A site built from β-strands and loops poses a mixed chemical problem: a binder must cover nonpolar surface while replacing the water that solvates exposed backbone and charged side chains. Here the site belongs to dUTP diphosphatase from Coriobacteriia, and the binder is a 76-residue minibinder. All structures and effects on binding are computed predictions, not measurements.

Target sequence: MREVTVRTVCAEDRVPVYKHDGDAGADMRADVPGPVTIMPGESAWVGTGVRLEVPEGHVGLQFPRSGLGCVHGICLANGVGVIDSGYRGEVRAKLLNLGAEPFTVNPGDRVCQLVVVPFVRLAFERVGELGGTDRGDGGYGSTGVR

Starting binder: GKELYLPVDKDVYVEDDGKEYEFDVSAYINEKGEVKQISAEGEDFDKYKDEILEILKSFDYEEVKERLKELKKKLN

Each mutation is made in the binder and judged against the parent, the best design so far.

## Mutant 1: position 67

Changing arginine 67 to lysine is predicted to be harmless. The second helix keeps its positive charge, but neither version docks convincingly, so there are no contacts to compare. The parent keeps arginine.

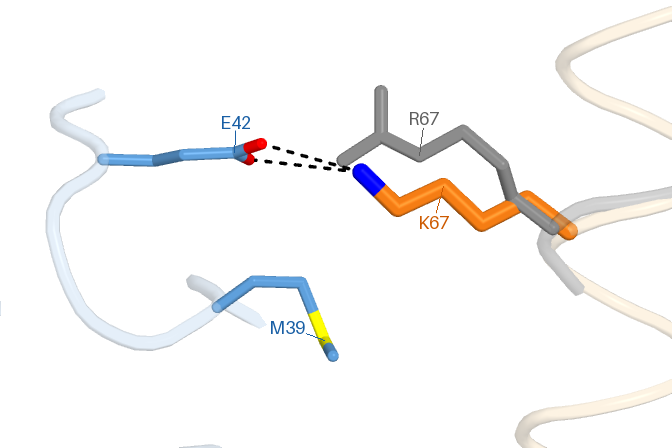
Arginine 67 to lysine, with the old side chain gray, the new one orange, and target Met39 and Glu42 blue. Only one of the repeated predictions is pictured each time, with dashes for its possible hydrogen bonds; the text goes by what most predictions agree on, which may be fewer bonds.

## Mutant 2: position 5

Mutating tyrosine 5 to asparagine is expected to reduce affinity. The first strand loses an aromatic ring, though without a reliable pose for either design the cause is uncertain. Tyrosine stays.

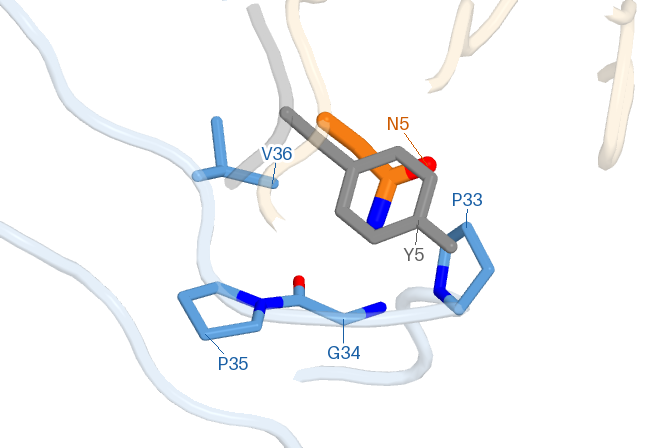
Tyrosine 5 to asparagine, with target Pro33, Gly34, Pro35 and Val36.

## Mutant 3: position 9

Aspartate 9 to tryptophan is predicted to weaken binding and is dropped. A bulky ring replaces a small charged group on the first strand, but neither complex is defined well enough to explain the result.

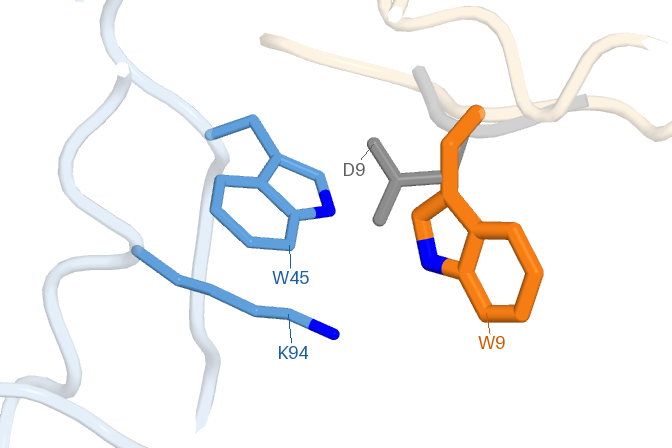
Aspartate 9 to tryptophan, with target Trp45 and Lys94.

## Mutant 4: position 31

Predicted affinity hardly moves on changing glutamate 31 to serine. Removing this loop charge leaves the binder's placement unresolved, and the parent stands.

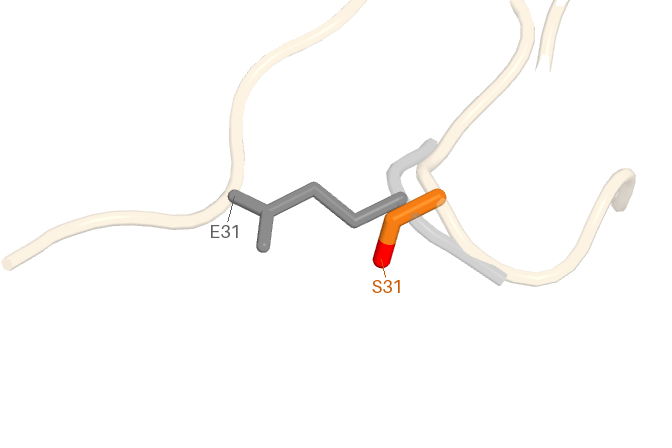
Glutamate 31 to serine, with no target residue close enough to draw.

## Mutant 5: position 41

Glutamate 41 to proline is predicted to strengthen binding greatly. The binder now takes a well-defined pose, with this loop proline resting against target Trp45. Proline's compact nonpolar ring suits an aromatic face and restricts the backbone, so both packing and loop shape may contribute. This mutant becomes the parent.

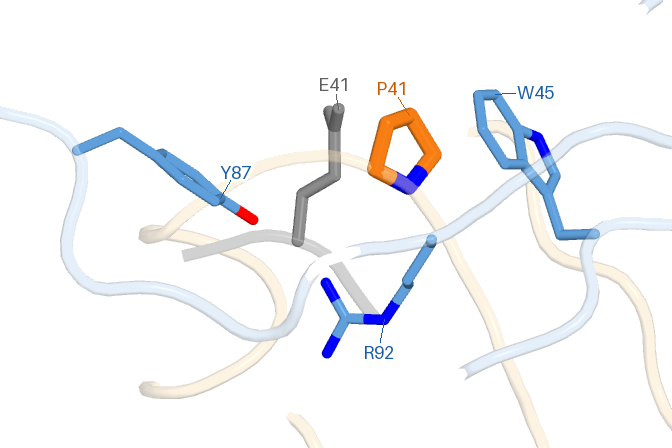
Glutamate 41 to proline, with target Trp45, Tyr87 and Arg92.

## Mutant 6: position 5

Tyrosine 5 to tryptophan is predicted to be harmful. Tyrosine lies along target Pro33, Gly34, Pro35 and Val36, and its backbone hydrogen-bonds to those of target Pro35 and Thr37. Tryptophan keeps only the packing with Pro33 and Gly34 and the bond to Pro35.

The binder shifts, perhaps to accommodate the larger ring. It gains contacts with target Gly47 and Val32, but binder Leu6 leaves target Thr37, and binder Asp24 loses its backbone bond to target Trp45 and its salt bridge to Lys94. The mutation is discarded.

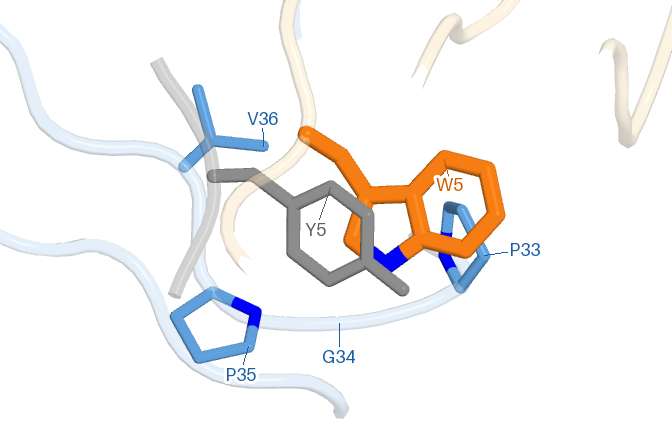
Tyrosine 5 to tryptophan, with target Pro33, Gly34, Pro35 and Val36.

## Mutant 7: position 63

Glutamate 63 to lysine is expected to leave affinity about the same. Neither side chain on the second helix consistently reaches the target, which may explain why the charge reversal is tolerated. The parent is unchanged.

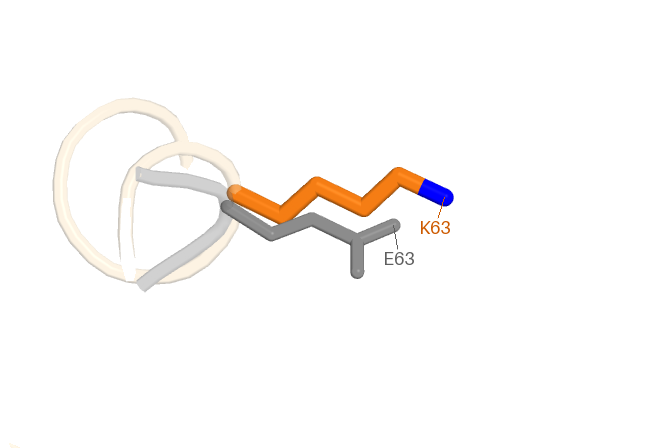
Glutamate 63 to lysine, with no target residue within drawing range.

## Mutant 8: position 59

Changing phenylalanine 59 to lysine is predicted to be helpful. This loop position makes no lasting contact with the target before or after, so contacts do not explain the gain. Lys59 joins Pro41 in the parent.

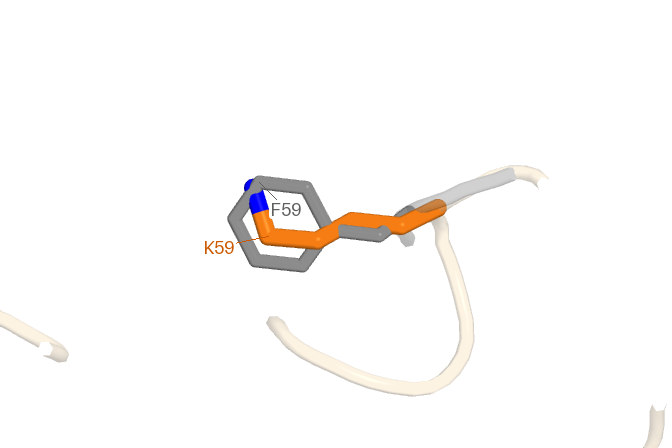
Phenylalanine 59 to lysine, with no target residue near enough to show.

## Mutant 9: position 43

Weaker binding is predicted for glutamate 43 to histidine. From the first helix, glutamate lies against target Tyr87 and hydrogen-bonds to the Arg88 backbone, whereas histidine holds no steady contact. Binder Gly42 and Asp46 also lose their links to target Arg92, and binder Ser39 leaves target Trp45. Glutamate may help seat this whole stretch, and it is retained.

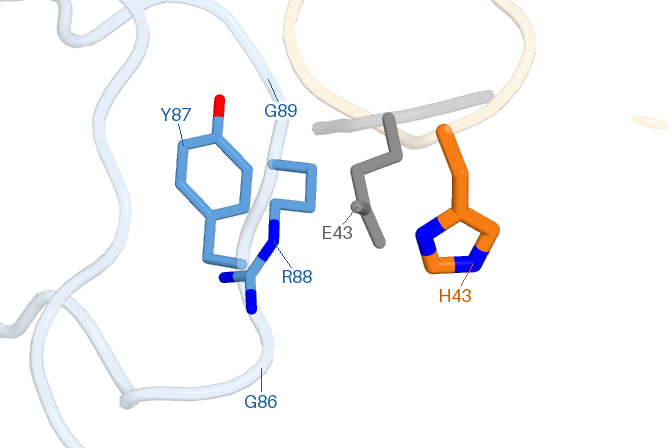
Glutamate 43 to histidine, with target Gly86, Tyr87, Arg88 and Gly89.

## Mutant 10: position 5

Tyrosine 5 to tryptophan, now on the parent carrying Lys59, is expected to reduce affinity sharply. Tyrosine packs and pairs its backbone along target Pro33 to Thr37, while this mutant cannot be placed reliably. That again suggests a poor fit for the larger ring, and tyrosine remains.

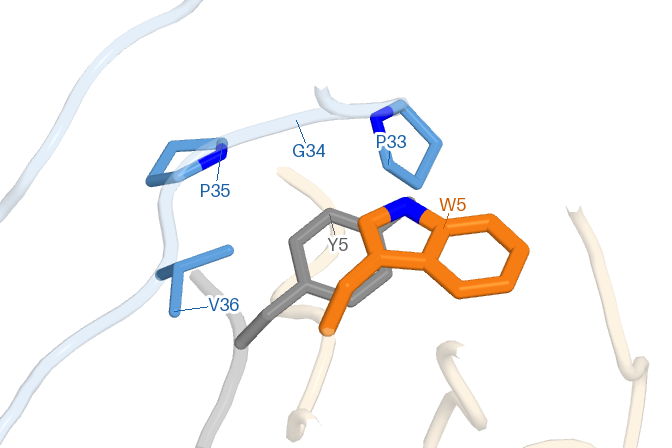
Tyrosine 5 to tryptophan, beside target Pro33 through Val36.

## Mutant 11: position 46

Aspartate 46 to arginine is predicted to be very harmful. Aspartate, on the first helix, forms a salt bridge with target Arg92; with arginine, no dependable pose emerges. Bringing like charges together probably turns attraction into repulsion. The parent keeps aspartate.

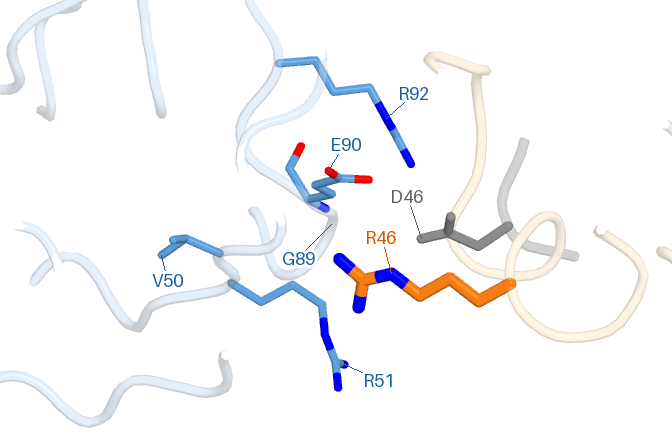
Aspartate 46 to arginine, laid onto the parent's pose, with target Arg51, Glu90 and Arg92.

## Mutant 12: position 42

For glycine 42 to tryptophan, the prediction is a large loss of affinity. The glycine backbone hydrogen-bonds to target Arg92, but the mutant has no well-defined placement. A large side chain may crowd the loop or disfavor a backbone shape open to glycine. The mutation is dropped.

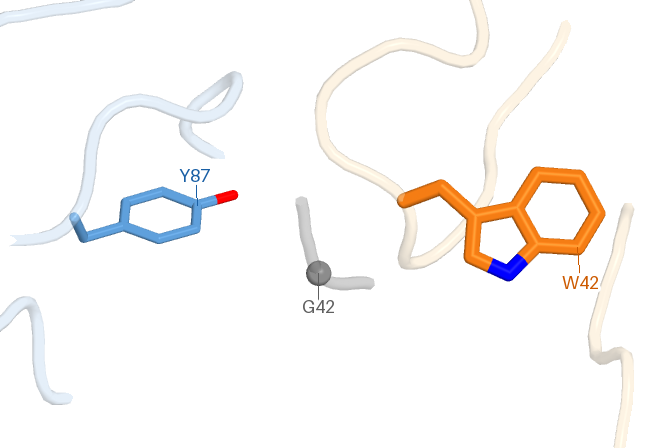
Glycine 42 to tryptophan, laid onto the parent's pose, with target Tyr87.

## Mutant 13: position 9

Aspartate 9 to asparagine is expected to enhance affinity. Aspartate only grazes target Ser43, whereas asparagine hydrogen-bonds to its backbone and side chain. The amide is similar in size to the carboxylate but can donate hydrogen bonds as well as accept them, a likely source of the gain. Asn9 is carried forward.

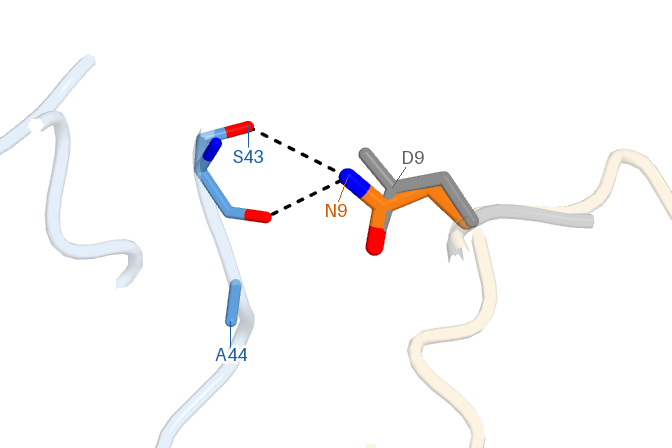
Aspartate 9 to asparagine, with target Ser43 and Ala44.

## Mutant 14: position 26

Serine 26 to methionine is predicted to weaken binding severely. On the second strand, serine fits against target Ala44 and Trp45 and hydrogen-bonds to the Trp45 backbone. Methionine touches Trp45 and Arg92 but gives up that bond.

Elsewhere, binder Asn9 loses target Ser43 and binder Leu6 loses target Thr37. New contacts from binder Ser39 to target Arg92 and binder Leu75 to target Pro102 apparently cannot compensate. The position seems to suit a small polar group, and serine stays.

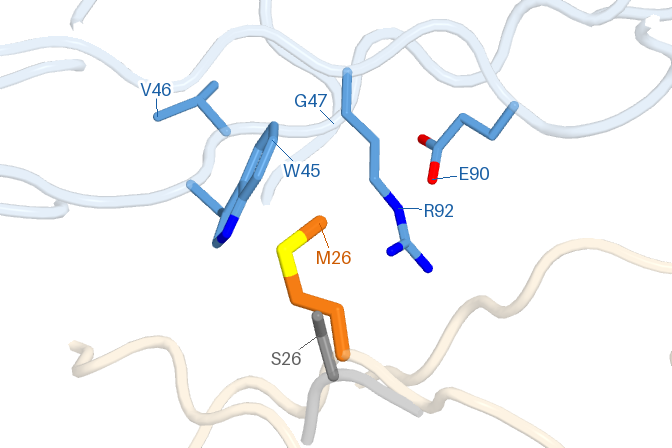
Serine 26 to methionine, with the parent laid onto the new pose beside target Trp45, Val46 and Arg92.

## Mutant 15: position 28

Tyrosine 28 to phenylalanine is predicted to be harmless. This second-strand ring still meets target Pro33 and Val36, though it loses Val32 and the hydrogen bond to the Trp45 backbone. Binder Gln37 picks up target Val32 and binder Ser39 bonds to the target Trp45 backbone, which may offset the losses. The parent keeps tyrosine.

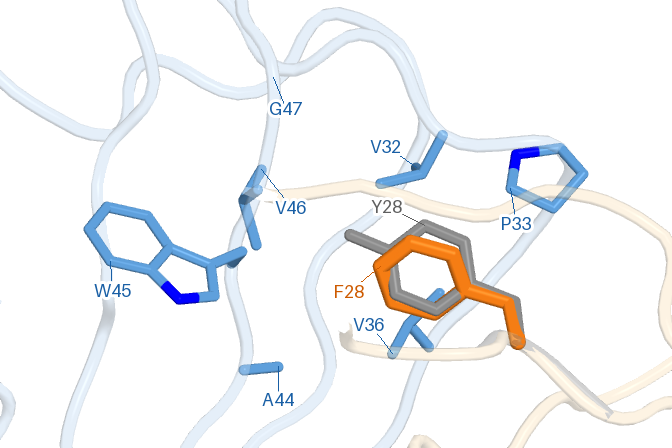
Tyrosine 28 to phenylalanine, with target Val32, Pro33, Val36 and Trp45.

## Mutant 16: position 41

Changing proline 41 to tryptophan is expected to reduce affinity greatly. Tryptophan still contacts target Trp45 and also reaches Arg92, yet the backbone bond from binder Gly42 to that arginine disappears. With glutamate also faring poorly here, proline's value may lie in shaping the loop. Proline is retained.

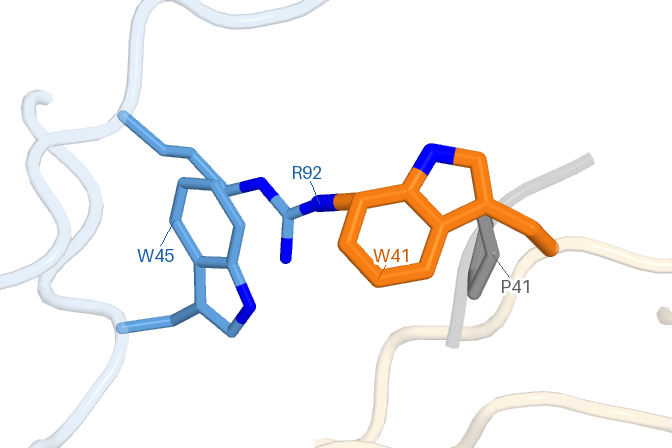
Proline 41 to tryptophan, with the parent laid onto the new pose beside target Trp45 and Arg92.

## Mutant 17: position 40

Alanine 40 to aspartate is predicted to be strongly harmful. The backbone of this loop alanine hydrogen-bonds to target Arg92, while the mutant no longer docks convincingly. Despite the nearby arginine, a carboxylate might be costly to desolvate or be repelled by target Glu90. Alanine stays.

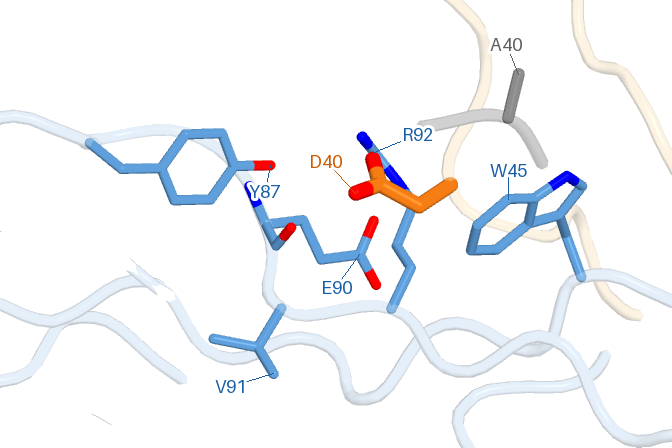
Alanine 40 to aspartate, laid onto the parent's pose, with target Trp45, Glu90 and Arg92.

## What the predictions favor

The best design combines glutamate 41 to proline, phenylalanine 59 to lysine and aspartate 9 to asparagine. Its modelled interface is well defined, and it is predicted to bind far better than the starting design.

Final binder: GKELYLPVNKDVYVEDDGKEYEFDVSAYINEKGEVKQISAPGEDFDKYKDEILEILKSKDYEEVKERLKELKKKLN

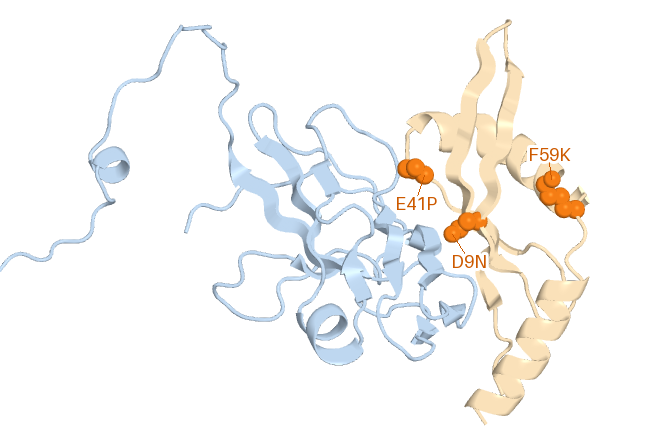
The final complex, with the target pale blue, the binder pale orange, and side chains that differ from the start as orange spheres.

The predictions favor binder strands that combine aromatic packing with close hydrogen bonding. Tyr5 covers target Pro33 to Val36 and pairs with the target backbone, and both asparagine and tryptophan do worse there. Position 28 accepts tyrosine or phenylalanine. Small, neutral polar side chains suit positions 9 and 26: asparagine for target Ser43 and serine for the target Trp45 backbone. Binder Asp24 adds a salt bridge to target Lys94.

Around target Trp45 and Arg92, they favor a compact binder loop of Ala40, Pro41 and Gly42, with proline against the tryptophan and the flanking backbone bonded to the arginine. Acidic residues follow, Glu43 meeting target Tyr87 and Arg88, and Asp46 pairing with target Arg92. Away from these contacts, lysine is favored over phenylalanine at binder position 59 for reasons that remain unclear.

The predictions argue against added bulk at binder positions 5, 9, 26, 41 and 42, negative charge at 40 or 41, histidine at 43 and positive charge at 46. A larger side chain may reach new target atoms, but here that is predicted to be a poor trade when existing hydrogen bonds are lost.